How a two-helix minibinder engages a LuxR-type regulator

The surface at stake is a patch of mostly small, greasy side chains, valine, alanine and leucine, carried on helices of the target and edged by flexible loops. Two arginines give one side of it a positive charge. The target is a LuxR C-terminal-related transcriptional regulator from Kitasatospora, and the binder is a minibinder of 63 residues.

Target sequence: MDVTEPAVASRELTDHERRILRHVAAGGTNPAIAQHLYLSVDTVKSTLHSACQKLGARNRAHAVALAAQWGFITLDHVVPVLRL
Starting binder sequence: MSESELSEEQKERQQYLIALMEIVMIIRRRARGGGSLSPKLRRILDRAERILDKYDKEFDEDE

The two are predicted to dock like this:
């Protein structure tokens, strides 16, 4: 009997991984995220890869959905946290 | 070329892709917990996941 979906994702996401995933959820590209966070594009890519591995995600949409499901990030209508 | 305007269309598409993925996950997990997927539903979900994978590569420029 399977009890938990996040057996692979039992590891906690870092704050950095969560922040990048929120930008991915909002539609940010790797270069845009890198510029916004003062990181290299390679660092953004590797951080996303690490987050995907921790979550057991196949792609970034999957990673965002899993992270939201497990409470690592919040998806109030994916795009904006703050609406006017 | 203004990334802001492309980003607006990409933001909307991203919302749909994430919602689609959440629906796929809910259906697959409910089937594992209490039942099985019909072959028709499984094929539909597999196709949805292939679409999600395709759009993910566009953001990484993995052409």
């Amino acid at each position: 009997m399977d009890v938990t979906e996040p057996a692979v994702a039992s590891r906690e996401l870092t704050d950095h991984e969560r922040r990048i995933l929120r930008h991915v959820a909002a539609g940010g590209t790797n270069p845009a995220i890198a510029q916004h966070l003062y990181l290299s594009v390679d660092t953004v890519k590797s951080t996303l890869h690490s987050a995907c591995q921790k979550l057991g995600a196949r792609n970034r949409a999957h990673a965002v959905a899993l992270a939201a499901q497990w409470g690592f990030i919040t998806l109030d209508h994916v795009v904006p946290v703050l609406r006017l | 070329m203004s990334e802001s305007e492309l980003s607006e269309e990409q933001k909307e598409r991203q919302q749909y892709l994430i919602a689609l993925m959440e629906i796929v996950m809910i259906i697959r997990r409910r089937a594992r917990g209490g039942g099985s997927l019909s072959p028709k539903l499984r094929r539909i979900l597999d196709r949805a996941e292939r679409i999600l994978d395709k759009y993910d590569k566009e953001f990484d420029e993995d052409e």

In the starting design, helix 1 of the binder lies over the greasy part. Its Ile18 meets target Ala25, Ala61, Val64 and Val78, and its Met25 meets target His62, Ala65 and Leu66. Helix 2 brings acids to the arginines: binder Glu49 and Asp53 pair with target Arg58, and binder Asp56 and Asp60 with target Arg60. Binder Phe59 rests on target Thr29 and Arg60.

All structures and outcomes here are computed; no experiment has tested them.

How does the p.Gln14Arg mutant bind compared with the starting design, the first running best? Binder Gln14, on helix 1, hydrogen-bonds through its side chain to the backbone of target Val24 and touches Gly27.

Result: It is predicted to bind more tightly, and becomes the running best. Arg14 hydrogen-bonds to the backbone of Gly27 instead. The pose shifts, so that binder Gln15 gains a hydrogen bond to the backbone of Ala26 and Phe59 reaches Val24. The longer side chain probably helps by favoring this new seating.

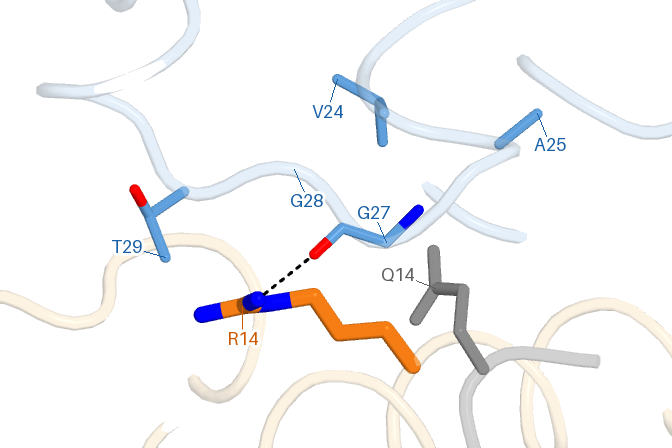
Close-up of p.Gln14Arg, with the old side chain gray, the new one orange and target residues, including Val24 and Gly27, blue. The close-ups each come from a single predicted structure, whose polar contacts are dashed; the description keeps to bonds found in a majority of the models.

How would one rate p.Lys11Arg together with p.Glu22Phe? Both sit on helix 1. Lys11 lies against target Gly27, and Glu22 places an acid against Ala65.

Result: Beneficial, most likely; the pair is carried forward. Arg11 covers Ala26 as well as Gly27, while Phe22 spreads over Ala65, Ala68 and Leu75. A large aromatic ring plausibly suits this greasy area better than a charge, though the two mutations are not separated.

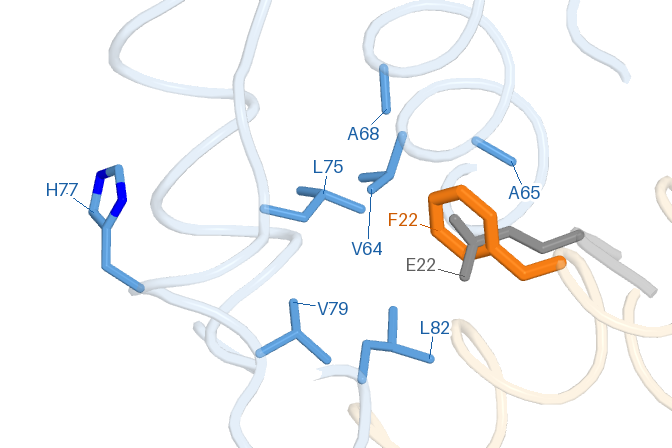
Close-up of p.Glu22Phe, with target residues including Ala65, Ala68 and Leu75.

What does p.Gln15Ala do to target engagement? In the running best, Gln15 on helix 1 hydrogen-bonds to the backbone of target Ala26 and also rests on that residue.

Result: Probably much weaker engagement, so the running best stays. The model no longer settles on a trustworthy pose. Alanine cannot make the side-chain hydrogen bond, which may be the reason.

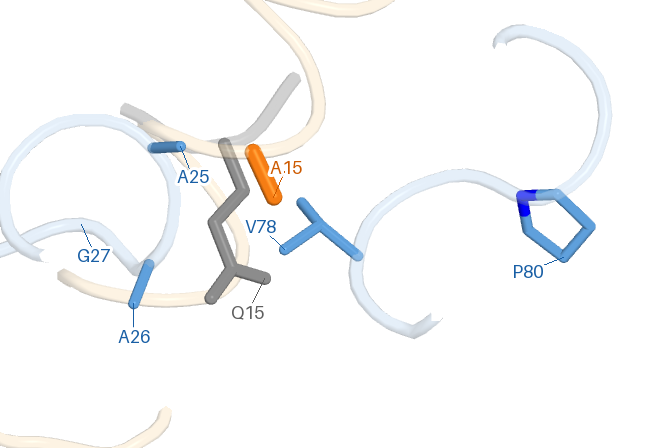
Close-up of p.Gln15Ala, with target residues including Ala26 and Val78.

What is the net effect of p.Ala19Arg with p.Arg32Glu? Both positions are on helix 1, and neither has a lasting contact with the target.

Result: A large net loss in predicted binding; the mutant is dropped. The new residues make no lasting contact either, so the contacts leave the loss unexplained.

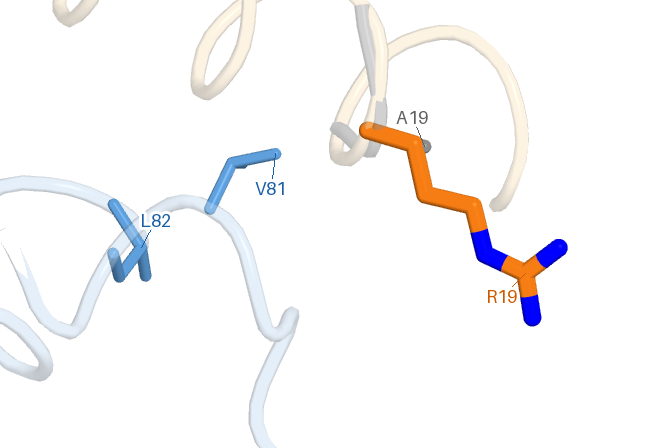
Close-up of p.Ala19Arg, with target residues Val81 and Leu82.

How does the mutant carrying p.Glu49Lys and p.Lys57Arg bind? Both mutations are on helix 2. Glu49 paired with target Arg58 in the starting design but has no steady contact in the running best; Lys57 only grazes Arg60.

Result: It is predicted to bind far more weakly, and the running best is kept. No reliable pose emerges. Lys49 puts a positive charge where an acid had been, near a positively charged part of the target, so repulsion is a possible cause. The pair does not show which mutation matters.

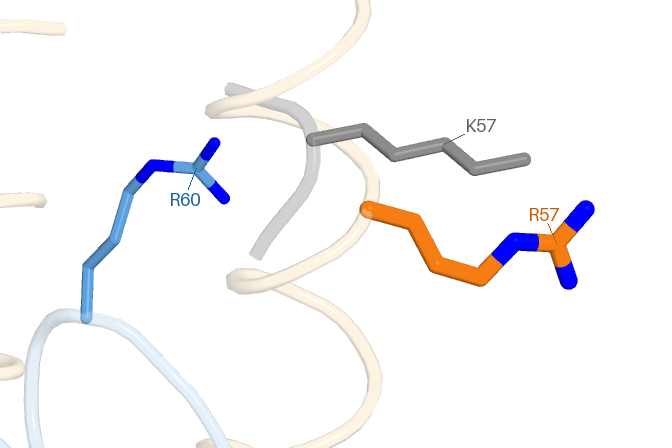
Close-up of p.Lys57Arg, with target residue Arg60.

How would one rate p.Asp62Ala? Asp62 lies in the loop after helix 2 and rests against target Pro31.

Result: Neutral, most likely, and not carried forward. Ala62 still rests against Pro31. The acid's charge seems to add little beside an uncharged proline.

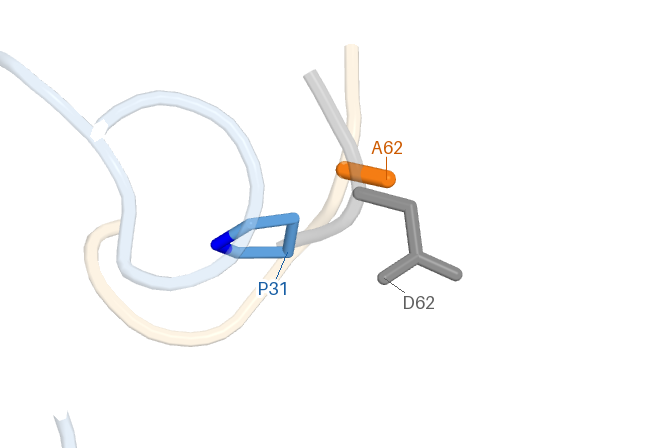
Close-up of p.Asp62Ala, with target residue Pro31.

What follows for engagement from p.Phe59Ile plus p.Glu63His? Phe59, on helix 2, covers target Val24 and Arg60, and its backbone hydrogen-bonds to the backbone of Asn30. Glu63, in the end loop, lightly meets Thr29 and Ala32.

Result: Probably much weaker engagement; the running best stands. The modelled pose is lost. Isoleucine is greasy but lacks the aromatic ring, which may matter here, although the change at 63 could contribute.

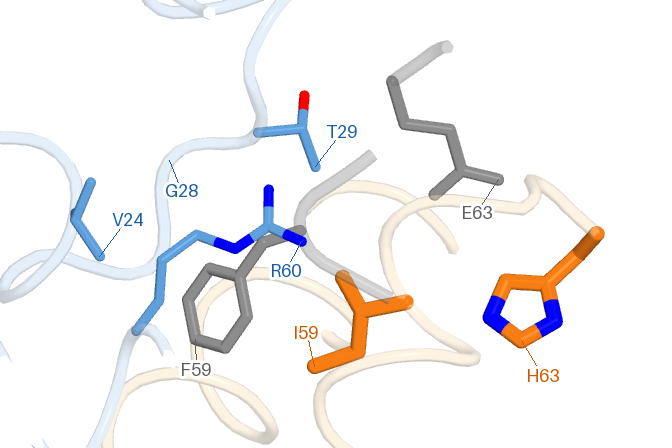
Close-up of p.Phe59Ile and p.Glu63His, laid onto the earlier design's pose, with target residues including Val24 and Arg60.

What is the net effect of p.Met21Gln with p.Asp53Glu? Met21, on helix 1, covers target Ala61 and His62. Asp53, on helix 2, forms a salt bridge with Arg58 and a hydrogen bond to Asn59.

Result: No net effect is predicted, and the running best is unchanged. Gln21 covers the same two residues, and Glu53 keeps the salt bridge but not the hydrogen bond. Retaining the negative charge opposite Arg58 may be enough.

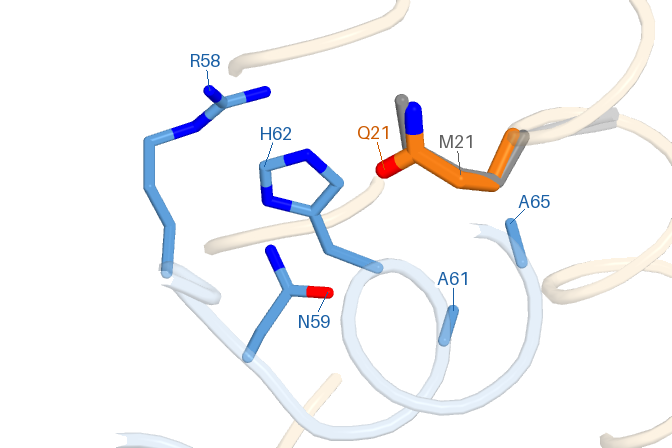
Close-up of p.Met21Gln, with target residues including Ala61 and His62.

How does the p.Leu52Ile mutant bind? Leu52, on helix 2, has only a light touch on target Asn59 and Ala61.

Result: It is predicted to bind far more weakly, so it is set aside. Ile52 keeps the same light contacts, but the pose shifts. Arg14 now hydrogen-bonds to the backbone of Val24 rather than Gly27 and leaves Thr29, and Gln15 no longer rests on Ala26. Isoleucine's different shape may unsettle the seating, but its own contacts do not explain the size of the loss.

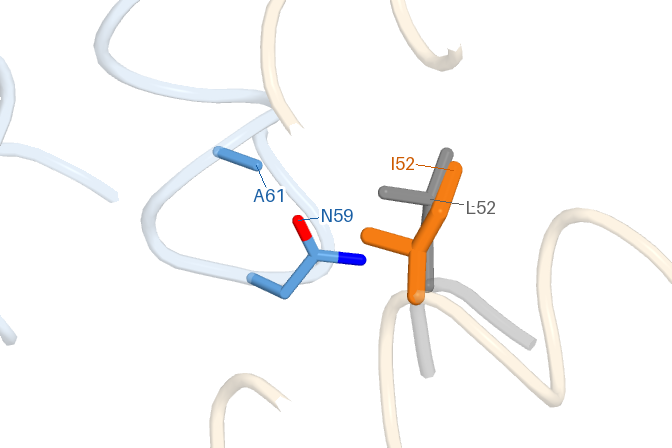
Close-up of p.Leu52Ile, with target residues Asn59 and Ala61.

How would one rate p.Phe59Lys? This is a single mutation of the same Phe59, which covers target Val24 and Arg60 and holds Asn30 through its backbone.

Result: Very harmful, most likely; the running best remains. Again no dependable pose is found. Lysine swaps an aromatic ring for a positive charge close to Arg60, a poor match on both counts.

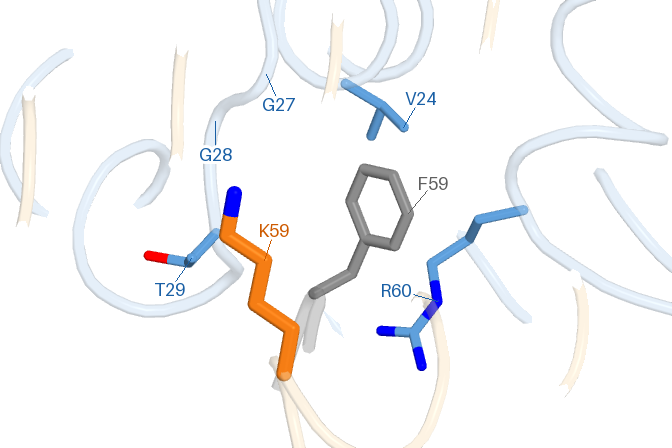
Close-up of p.Phe59Lys, laid onto the earlier design's pose, with target residues including Val24 and Arg60.

What does combining p.Gln10Arg and p.Arg14Met do to engagement? Both are on helix 1. Gln10 has no steady contact; Arg14 hydrogen-bonds to the backbone of target Gly27 and rests on Gly27 and Thr29.

Result: Probably stronger engagement, and both mutations enter the running best. Met14 covers Val24, Ala25, Gly27, Arg60 and Ala61, while Arg10 reaches Thr29. Gln15 moves from Ala26 to Val78, losing its hydrogen bond. An uncharged, flexible methionine plausibly fits this greasy spot, though Arg10 may share the gain.

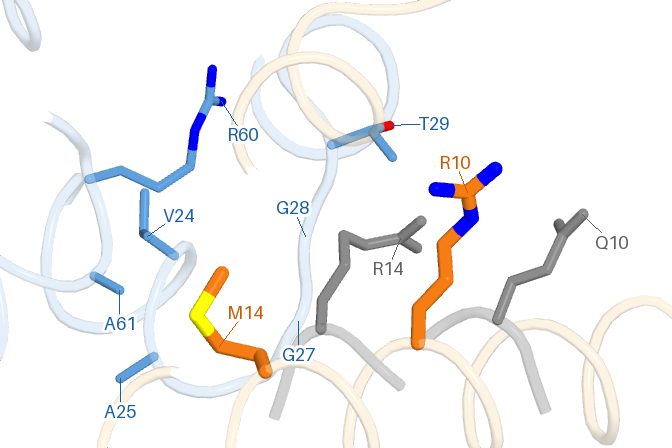
Close-up of p.Arg14Met and p.Gln10Arg, with target residues including Val24, Thr29 and Arg60.

What is the net effect of p.Met21Thr with p.Leu52Ile? Met21 now covers target His62 and Ala65; Leu52 still lightly meets Asn59 and Ala61.

Result: A net loss in predicted binding, and the running best holds. Thr21 keeps only His62, Ile52 only grazes Asn59, and Arg10 lets go of Thr29. Less greasy contact may be part of the cause, but this pair cannot say which mutation is responsible.

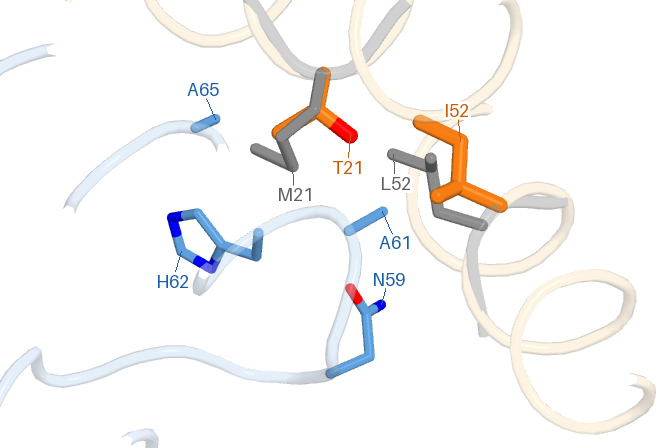
Close-up of p.Met21Thr and p.Leu52Ile, with target residues including Asn59, His62 and Ala65.

How does the mutant with p.Asp56Trp and p.Glu58Ala bind? Asp56, on helix 2, covers target Asn59 and Arg60, forms a salt bridge with Arg60, and hydrogen-bonds with it through both side chain and backbone. Glu58 lightly meets Thr29.

Result: It is predicted to bind far more weakly and is not kept. The pose becomes unreliable. Tryptophan cannot replace the acid's charge opposite Arg60, a likely though unisolated cause.

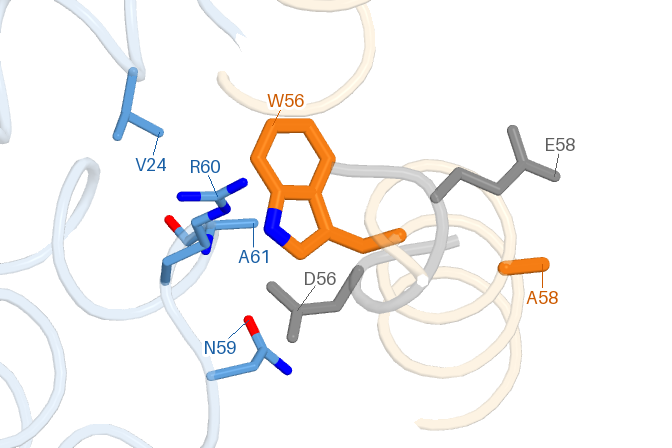
Close-up of p.Asp56Trp and p.Glu58Ala, with target residues including Asn59 and Arg60.

How would one rate p.Leu17Ile with p.Glu61Met? Leu17, on helix 1, grazes target Ala61. Glu61, in the end loop, grazes Thr29 and Pro31.

Result: Very harmful, most likely, so the running best stays. Ile17 still grazes Ala61 and Met61 still grazes Thr29. Elsewhere, Met14 loses Arg60 and Ala61, and Met21 loses Ala65, while Phe22 gains Gln69. The losses fit the outcome, but why these mutations cause them is unclear.

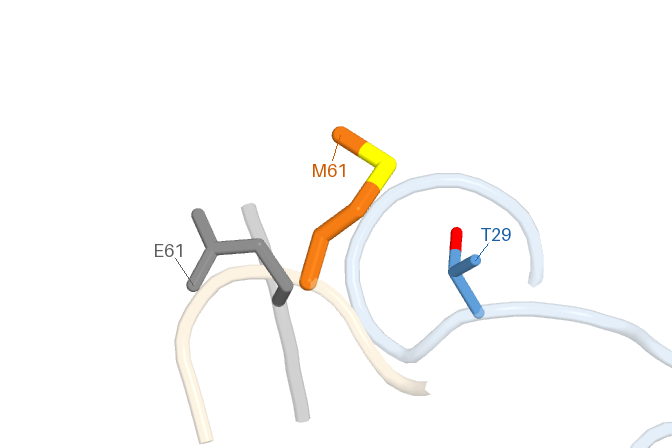
Close-up of p.Glu61Met, with target residue Thr29.

What does p.Met21Thr do to engagement on its own? Met21 covers target His62 and Ala65.

Result: Probably no change in engagement; it is not carried forward. Thr21 keeps His62 and loses Ala65, while Asp56 trades its backbone hydrogen bond to Arg60 for a side-chain one to the backbone of Ala61. These shifts may offset each other. The earlier loss with p.Leu52Ile therefore seems to depend on the isoleucine.

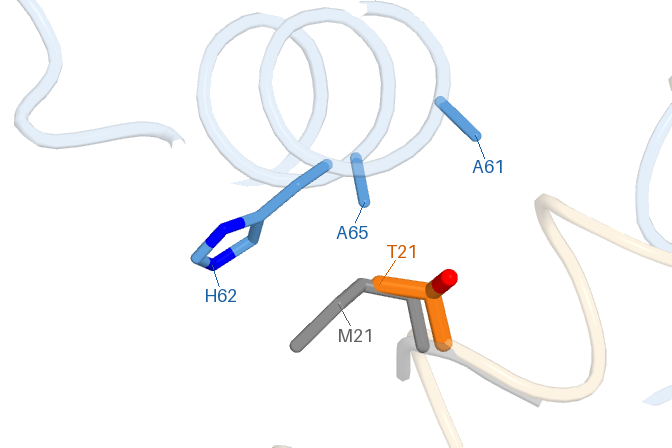
Close-up of p.Met21Thr, with target residues Ala61, His62 and Ala65.

What is the net effect of p.Gln15His with p.Ala19Pro? On helix 1, Gln15 hydrogen-bonds to the backbone of target Val78 and rests on it, while Ala19 grazes Val81 and Leu82.

Result: A large net loss in predicted binding; the running best is retained. His15 only grazes Ala25, Ala26 and Val79, without the hydrogen bond, and Pro19 rests on Val79. Proline tends to disrupt helices, so either mutation could be to blame.

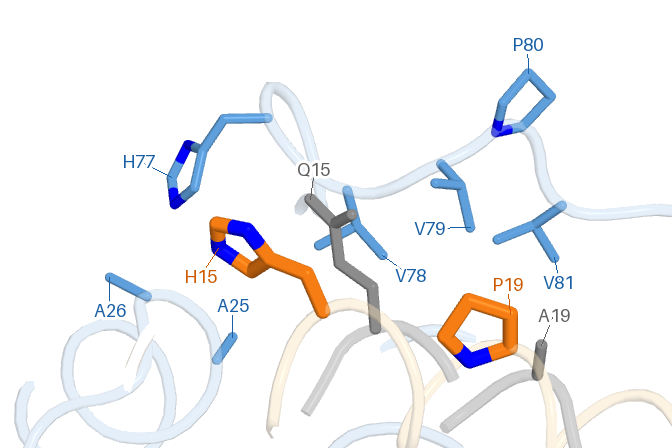
Close-up of p.Gln15His and p.Ala19Pro, with target residues including Ala26, Val78 and Val79.

How does the mutant with p.Met14Gln and p.Phe59Leu bind? Met14 covers target Val24, Ala25, Gly27, Arg60 and Ala61. Phe59 covers Gly27, Thr29 and Arg60, with backbone hydrogen bonds to Asn30 and Arg60.

Result: It is predicted to bind far more weakly and is rejected. Gln14 gains hydrogen bonds to the backbone of Val24 and Gly28 and to Arg60, but touches less of the greasy surface. Leu59 has no steady contact at all. Losing the aromatic ring may weigh most, though the two effects are not separated.

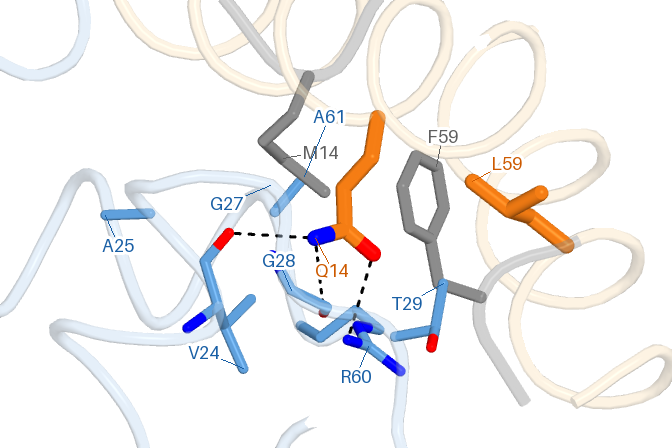
Close-up of p.Met14Gln and p.Phe59Leu, with target residues including Val24, Gly27, Thr29 and Arg60.

The overall best is the mutant that brought in Arg10 and Met14 on top of Arg11 and Phe22. It is predicted to bind far better than the starting design.

Final binder sequence: MSESELSEERRERMQYLIALMFIVMIIRRRARGGGSLSPKLRRILDRAERILDKYDKEFDEDE

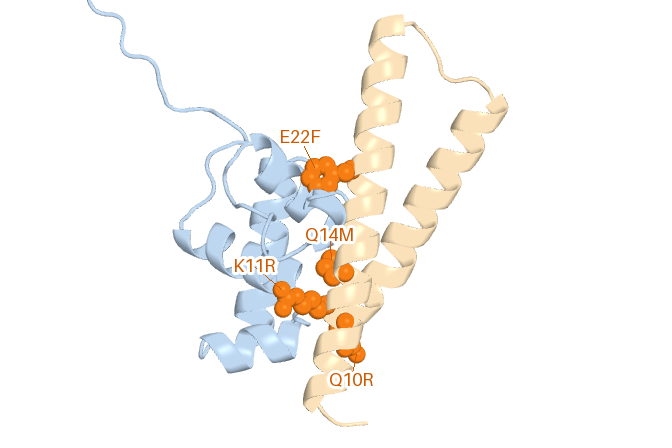
The whole final complex, target pale blue and binder pale orange, with side chains that differ from the start as orange spheres.

What does this target want from a binder? The predictions favor a greasy, flexible side chain at 14 and an aromatic one at 22, over the target's small residues, with arginines at 10 and 11 alongside; since these came in pairs, their separate shares are unknown. Position 59 wants phenylalanine: lysine alone fails badly, and isoleucine and leucine fail in company. Position 15 wants glutamine, whose hydrogen bond alanine cannot make. Position 52 wants leucine, though its contacts do not say why.

Acids suit the side facing Arg58 and Arg60. Asp56 looks important, and a positive charge at 49 looks risky, but both were tested only in pairs. Aspartate or glutamate seems to serve at 53. Positions 21 and 62 are forgiving. Ala19 is best left alone, since both mutants that changed it, each with a second mutation, are predicted to lose heavily.